The target was the FAD-binding PCMH-type domain of the carbon monoxide dehydrogenase medium chain from Hydrogenophaga pseudoflava: MIPPRFEYHAPKSVGEAVALLGQLGSDAKLLAGGHSLLPMMKLRFAQPEHLIDINRIPELRGIREEGSTVVIGAMTVENDLISSPIVQARLPLLAEAAKLIADPQVRNRGTIGGDIAHGHPGNDHPALSIAVEAHFVLEGPNGRRTVPADGFFLGTYMTLLEENEVMVEIRVPAFAQ

The starting design was a 72-residue minibinder: SPEEARARRRVDRLIDRAVARFLRRNNDPEQRYLFRQAAGSLRRAIEIFARFGMFNERRFRRALETMVRIFD

Predicted starting complex, target first:
Amino acid sequence: MIPPRFEYHAPKSVGEAVALLGQLGSDAKLLAGGHSLLPMMKLRFAQPEHLIDINRIPELRGIREEGSTVVIGAMTVENDLISSPIVQARLPLLAEAAKLIADPQVRNRGTIGGDIAHGHPGNDHPALSIAVEAHFVLEGPNGRRTVPADGFFLGTYMTLLEENEVMVEIRVPAFAQ
Amino acid sequence: SPEEARARRRVDRLIDRAVARFLRRNNDPEQRYLFRQAAGSLRRAIEIFARFGMFNERRFRRALETMVRIFD
């Protein structure tokens, strides 16, 4: 068995994850699902000294309603969108879009928050998030900020997300009902 | 509605022009592939929004502008 070449951290809250990012600096990267960082780790420059696993943070999971807003935790996967009674009732177009993304040719894209934070230009999520007028909630050392999807994507693999921030949730105005 | 159909055609033409312009100036196979994928994603989103009566030309013009900017 080959020993790991990096240290592994599993914070239990978003605040702990942010604190670790601040302590470890550019030597640390977030791990969400199995996919948000793994393609980057295949490149020789994406070998971080620390991994911060956010899979164990409950606040990053689930889909809920807040008034006329559907709130989607950053750890949400496409199957969660498809099967959500809330999404089916309030944002049926998102469930339809997720079925196309979950097509066998494109499945296993990781979490919706991870895909958005990654900023891959060929991904369906940037265009879709702008078109639904989504807002992203980001937590950093100075608290939370909410930013519109319009203007969030700055270039290939470049977003407004700072290296010391965690994407917490995606907020979408409900269209249906 | 005839108005929505016209608006969709305007956005489709803008996407066509953006793709043609990008492919003329960029010969990197990966960049060309990614740009075509992004354009395809935008067209799929337009179709889905239109099916649900939620198409809005302004939103999709902004999405197209963002798509183009990402690839600068």
């Amino acid at each position: 068995m080959i020993p790991p070449r990096f240290e592994y951290h599993a914070p239990k809250s978003v605040g702990e994850a942010v604190a670790l990012l601040g302590q470890l600096g550019s030597d640390a990267k977030l791990l969400a699902g199995g996919h948000s960082l793994l393609p980057m780790m295949k490149l020789r420059f994406a070998q971080p000294e620390h991994l911060i696993d956010i899979n164990r943070i409950p606040e990053l999971r689930g889909i809920r309603e807040e008034g006329s807003t559907v709130v989607i935790g950053a750890m949400t996967v496409e199957n969660d969108l498809i099967s959500s009674p809330i999404v089916q009732a309030r944002l049926p177009l998102l469930a339809e879009a997720a079925k196309l993304i979950a097509d066998p040719q494109v499945r296993n894209r990781g979490t919706i928050g991870g895909d958005i934070a990654h900023g891959h230009p060929g991904n369906d999520h940037p265009a879709l998030s702008i078109a639904v007028e989504a807002h992203f909630v980001l937590e950093g050392p100075n608290g939370r900020r909410t930013v519109p999807a319009d203007g969030f994507f700055l270039g290939t693999y470049m977003t407004l997300l700072e290296e010391n921030e965690v994407m917490v949730e995606i907020r979408v105005p409900a269209f249906a009902q | 509605s005839p108005e929505e159909a016209r608006a969709r055609r305007r956005v489709d033409r803008l996407i066509d022009r953006a793709v043609a312009r990008f492919l003329r100036r960029n010969n990197d196979p990966e960049q060309r592939y990614l740009f075509r994928q992004a354009a395809g994603s935008l067209r799929r989103a337009i179709e889905i929004f239109a099916r649900f009566g939620m198409f809005n030309e302004r939103r999709f013009r902004r999405a197209l502008e963002t798509m183009v900017r990402i690839f600068d």

The site combined a largely nonpolar helical surface, including target Leu93, Leu100, Ile130 and Ala131, with loops bearing Pro121 and Phe153. Acidic Glu96, Asp124 and Glu133 offered polar partners. The binder met this surface with its second and third helices. Below, residues numbered up to 72 belong to the binder, and higher numbers to the target. All structures and effects were computed rather than measured, and real binding may differ.

The first variant combined Tyr33Glu and Ile48Leu, and its predicted effect on binding was favorable. Both positions lay in helix 2, but residue 33 held no lasting contact with the target in either form. Leu48 kept isoleucine's contacts with target Leu93, Glu96 and Ala97 while giving up Leu100, and some packing by binder Met54 and Arg59 also lapsed. These changes did not explain the gain, and neither mutation could be credited alone. The pair was carried forward in the incumbent, the best design so far.

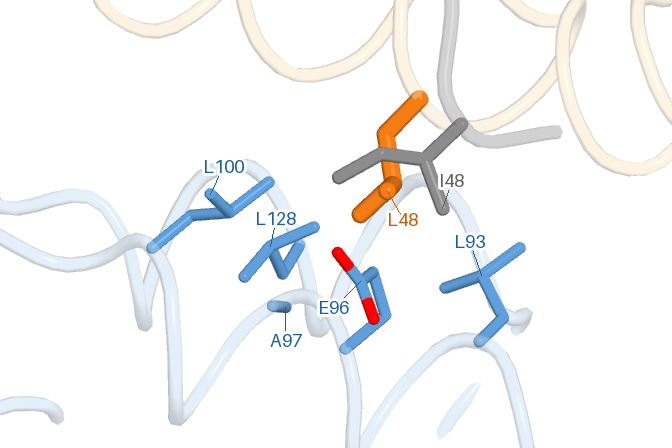
Ile48Leu is shown with the old side chain in gray, the new in orange, and target residues including Leu93, Glu96 and Leu100 in blue. Here and below, any dashes link polar atoms that lie close in one sampled model; only those that persist from model to model count as bonds in the text.

Phe49Trp probably impaired binding severely, according to the prediction. Phe49, in helix 2, had rested against target Leu93, Ala131 and Val132, whereas the tryptophan variant could not be placed reliably on the target. The larger indole ring may not have fitted among these nonpolar side chains. Phenylalanine was retained.

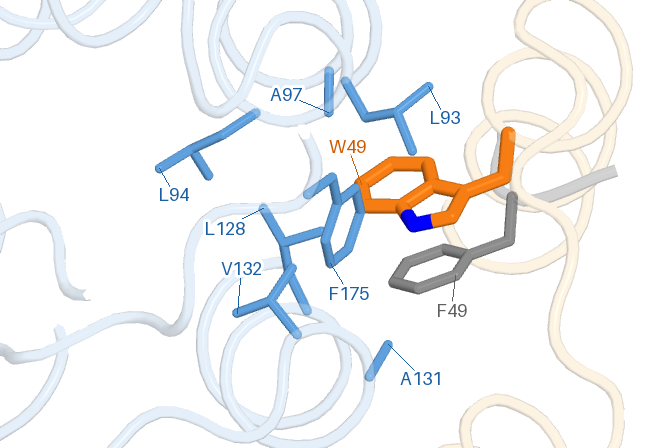
Phe49Trp is shown with target Leu93, Leu128, Ala131, Val132 and Phe175.

With Ile70Thr in place, the target was predicted to be engaged less well than by the incumbent. Near the end of helix 3, Ile70 had lain against target Phe153, Gly155 and Thr156. Threonine kept the first two and exchanged Thr156 for Leu154. A smaller, hydroxyl-bearing side chain was plausibly a poorer partner for the Phe153 ring. The incumbent stood.

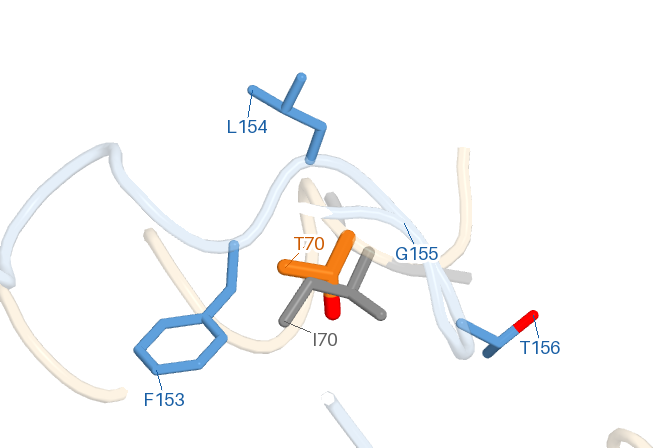
Ile70Thr is shown beside target Phe153 through Thr156.

The Gln37Leu and Ile70Gln variant, set against the incumbent, was modelled as a weaker binder and was dropped. Residue 37, in helix 2, only grazed target His120 and Gly122 in either form. Gln70 still met Phe153 and Gly155, and its backbone hydrogen-bonded to that of Thr156. Polarity at position 70 was again a possible cause, although Leu37 could have contributed.

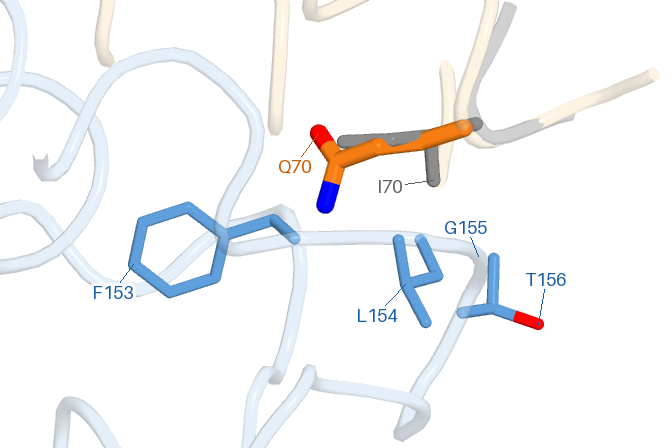
Ile70Gln is shown with target Phe153, Leu154, Gly155 and Thr156.

For Ala45Leu, the computed effect on binding was favorable. The alanine in helix 2 had scarcely reached target Leu128, whereas leucine packed against it. The binder also shifted, bringing Phe49 onto Leu128, Met54 onto Leu93 and Arg62 onto Asp150, while helix 2 lost contacts with Pro121 and Gly122. Filling a hydrophobic gap apparently outweighed those losses. Leu45 joined the incumbent.

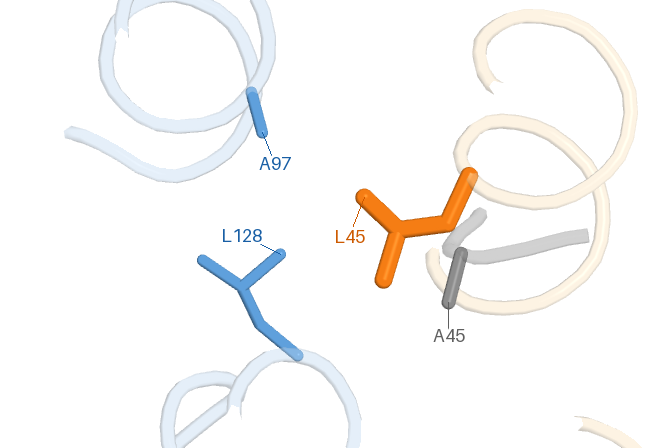
Ala45Leu is shown with target Ala97 and Leu128.

Leu34Phe with Arg62Lys probably made little difference to binding, as modelled. In helix 2, Leu34 had brushed target Gly122, and phenylalanine leaned on His120 instead. In helix 3, lysine preserved arginine's packing and salt bridge with Asp150, suggesting that either positive side chain could serve. Neither mutation was kept.

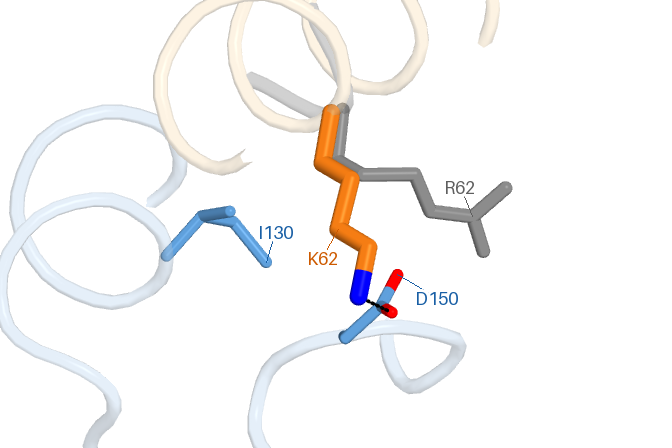
Arg62Lys is shown beside target Ile130 and Asp150.

With Leu48Asn and Arg62Lys in place, the target was expected to be engaged more weakly than by the incumbent. Lys62 again paired with target Asp150, so suspicion fell on position 48. Leucine had covered Glu96, Ala97 and Leu100, while asparagine kept only Leu100 and added a hydrogen bond to the Leu93 backbone. Burying an amide strips it of water, and the new bond may not have repaid both that cost and the lost packing. The incumbent was unchanged.

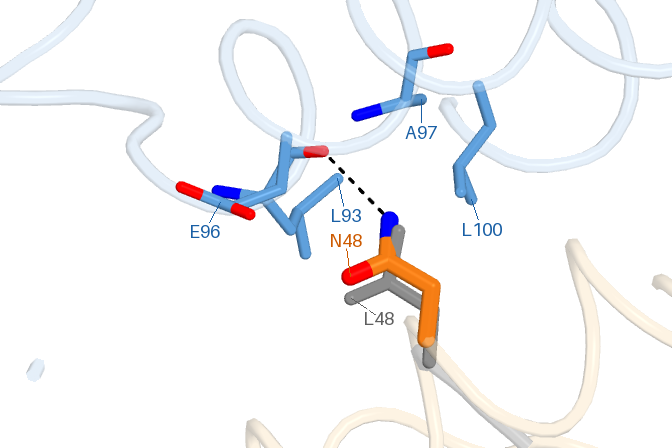
Leu48Asn is shown with target Leu93, Glu96, Ala97 and Leu100.

The Met54Gln variant was predicted to bind about as well as the incumbent. From the loop between helices 2 and 3, both side chains lay against target Leu93 and Phe175. Glutamine's similar reach seemed sufficient here despite its polar tip. Met54 remained.

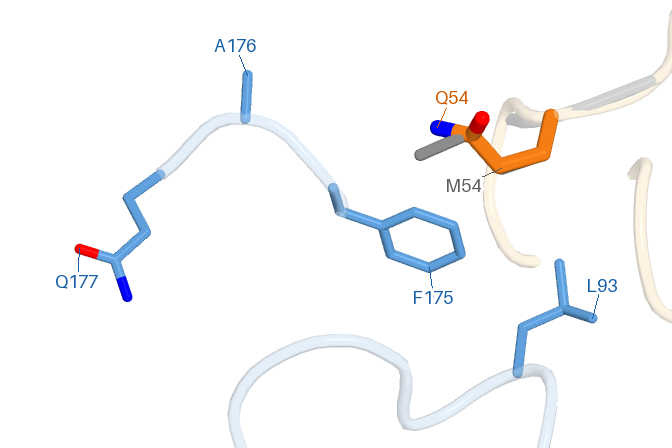
Met54Gln is shown near target Leu93 and Phe175 through Gln177.

Asn56Arg together with Ile70Met had a favorable predicted effect on binding. Loop residue 56 made no persistent target contact before or after. Met70 kept isoleucine's packing against target Pro121, Pro126 and Phe153, still hydrogen-bonded through its backbone to Thr156, and additionally reached Gly119. A longer, flexible nonpolar chain may have fitted these loops better, though the added charge at 56 could also have helped near an acidic site. Both mutations entered the incumbent.

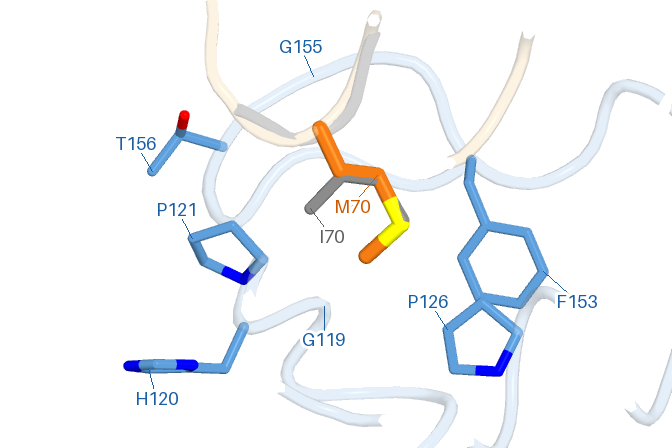
Ile70Met is shown with target Gly119, Pro121, Pro126, Phe153 and Thr156.

Phe52Asp with Asp72Leu probably left binding about the same, by the prediction. Phe52, in helix 2, had covered target Pro92, Leu93 and Glu96, whereas aspartate only skimmed Leu93. At the binder's C-terminus, residue 72 lost its backbone hydrogen bond to Thr156 and retained only a light touch. A new salt bridge from Arg51 to Glu96 and packing of Leu45 against Ala97 may have compensated. The pair was not adopted.

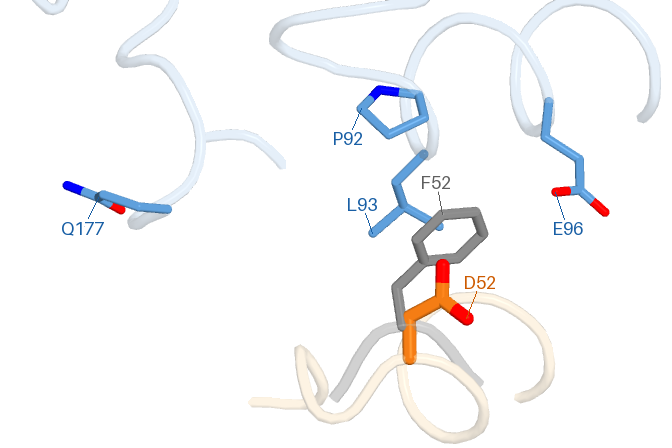
Phe52Asp is shown beside target Pro92, Leu93, Glu96 and Gln177.

With Ala63Ile in place, the target was modelled as engaged about as well as by the incumbent. Alanine in helix 3 had contacted target Ala127 and Ile130, and isoleucine added Ala131. However, binder Ser41 lost its hydrogen bond to Asp124 and Arg62 its packing against Asp150, so gains and losses perhaps cancelled. Ala63 stayed.

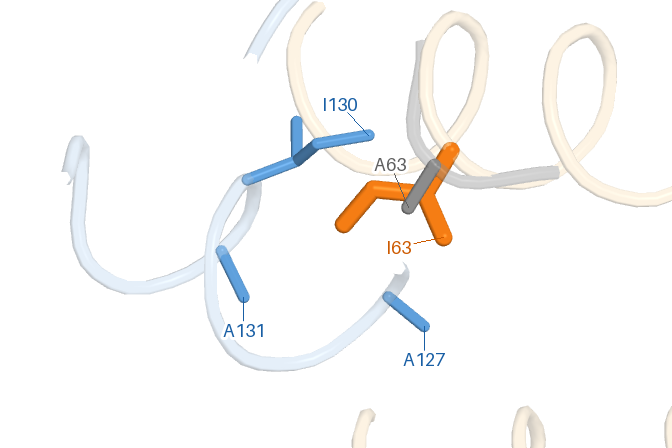
Ala63Ile is shown with target Ala127, Ile130 and Ala131.

The Phe52Asn and Met70Tyr variant, set against the incumbent, was a far weaker binder in the prediction and was discarded. Asn52 kept target Leu93 but lost Pro92 and Glu96, while Tyr70 exchanged Pro121 for Gly155. Binder Phe49 also parted from Leu128. Because the Asp52 variant had tolerated losing the ring, the bulky, rigid tyrosine was the likelier cause, although the two effects were not separated.

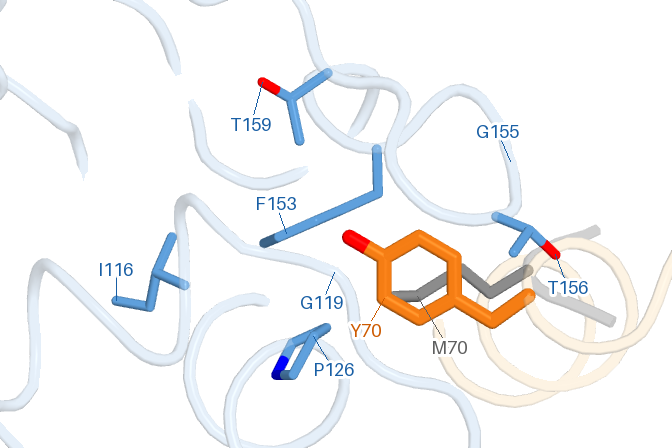
Met70Tyr is shown with target Gly119, Pro126, Phe153, Gly155 and Thr156.

For Phe52Ser with Arg59Ala, the expected effect on binding was unfavorable. Of phenylalanine's three target partners, serine retained only Leu93. Arg59, in helix 3, had formed a salt bridge with Glu133 and a hydrogen bond to the Ala131 backbone, whereas alanine merely sat against Ala131. Binder Arg56 took up a salt bridge with Glu133, but this apparently did not offset the combined losses. The incumbent was retained.

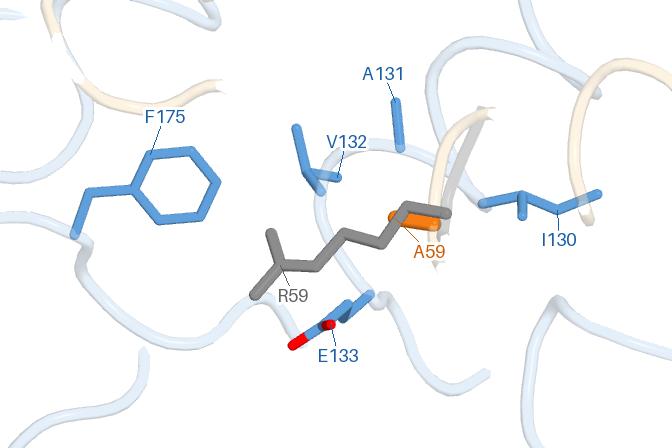
Arg59Ala is shown near target Ile130 through Glu133 and Phe175.

Phe52Leu with Phe71Val probably impaired binding, as computed. Leu52 held target Leu93 and Glu96 but not Pro92, and Val71, in helix 3, still met Pro121 as phenylalanine had. Both replacements were nonpolar but smaller, so they may have buried less surface. The loss could not be assigned to either alone, and both phenylalanines stayed.

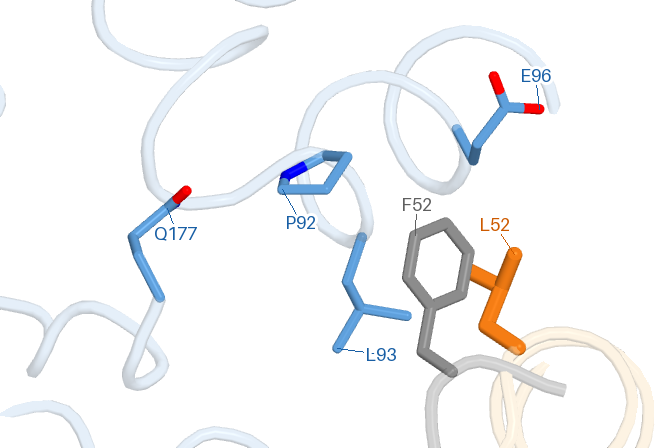
Phe52Leu is shown with target Pro92, Leu93, Glu96 and Gln177.

With Arg69His and Met70Gln in place, predicted engagement of the target was poorer than with the incumbent. In helix 3, Arg69 had hydrogen-bonded to the backbone of target Phe153 and rested on Leu154. Histidine bonded to the Leu154 backbone instead and also touched Gly155. Gln70 traded packing against Gly119 and Pro121 for a hydrogen bond to the Gly119 backbone. The result agreed with the earlier polar replacements at 70, though His69 may have shared responsibility. Neither mutation was carried forward.

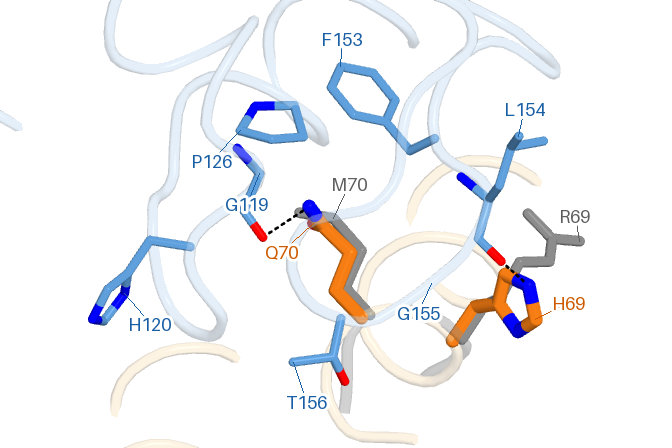
Met70Gln and Arg69His are shown with target Gly119, Pro126 and Phe153 through Thr156.

The best design overall carried Tyr33Glu, Ala45Leu, Ile48Leu, Asn56Arg and Ile70Met: SPEEARARRRVDRLIDRAVARFLRRNNDPEQRELFRQAAGSLRRLIELFARFGMFRERRFRRALETMVRMFD

Its interface was modelled with confidence, and it was predicted to bind far better than the starting design.

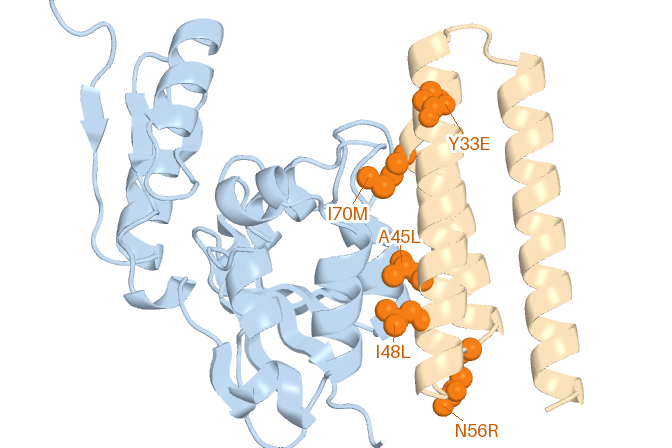
The whole final complex is shown with the target in pale blue, the binder in pale orange, and side chains differing from the start as orange spheres.

The predictions favored closely fitted hydrophobic side chains on binder helix 2: leucine at 45 against target Leu128, leucine at 48 across Leu93, Ala97 and Leu100, and phenylalanine at 49 against Leu128, Ala131 and Val132. Of the retained mutations, only Ala45Leu was tested alone. On helix 3, they favored a flexible nonpolar residue at 70, with methionine reaching target Pro121, Pro126 and Phe153. The best design also kept positive charges at 59 and 62 opposite Glu133 and Asp150, and phenylalanines at 52 and 71. Evidence for these four came only from paired mutations, and the ring at 52 was dispensable in one pairing.

Glutamine at 54, lysine at 62 and isoleucine at 63 were tolerated without predicted gain. The changes to avoid were tryptophan at 49 and threonine at 70 and, less certainly, asparagine at 48 and glutamine or tyrosine at 70. On this target, the predictions rewarded nonpolar packing of suitable size more than hydrogen bonds gained at its expense.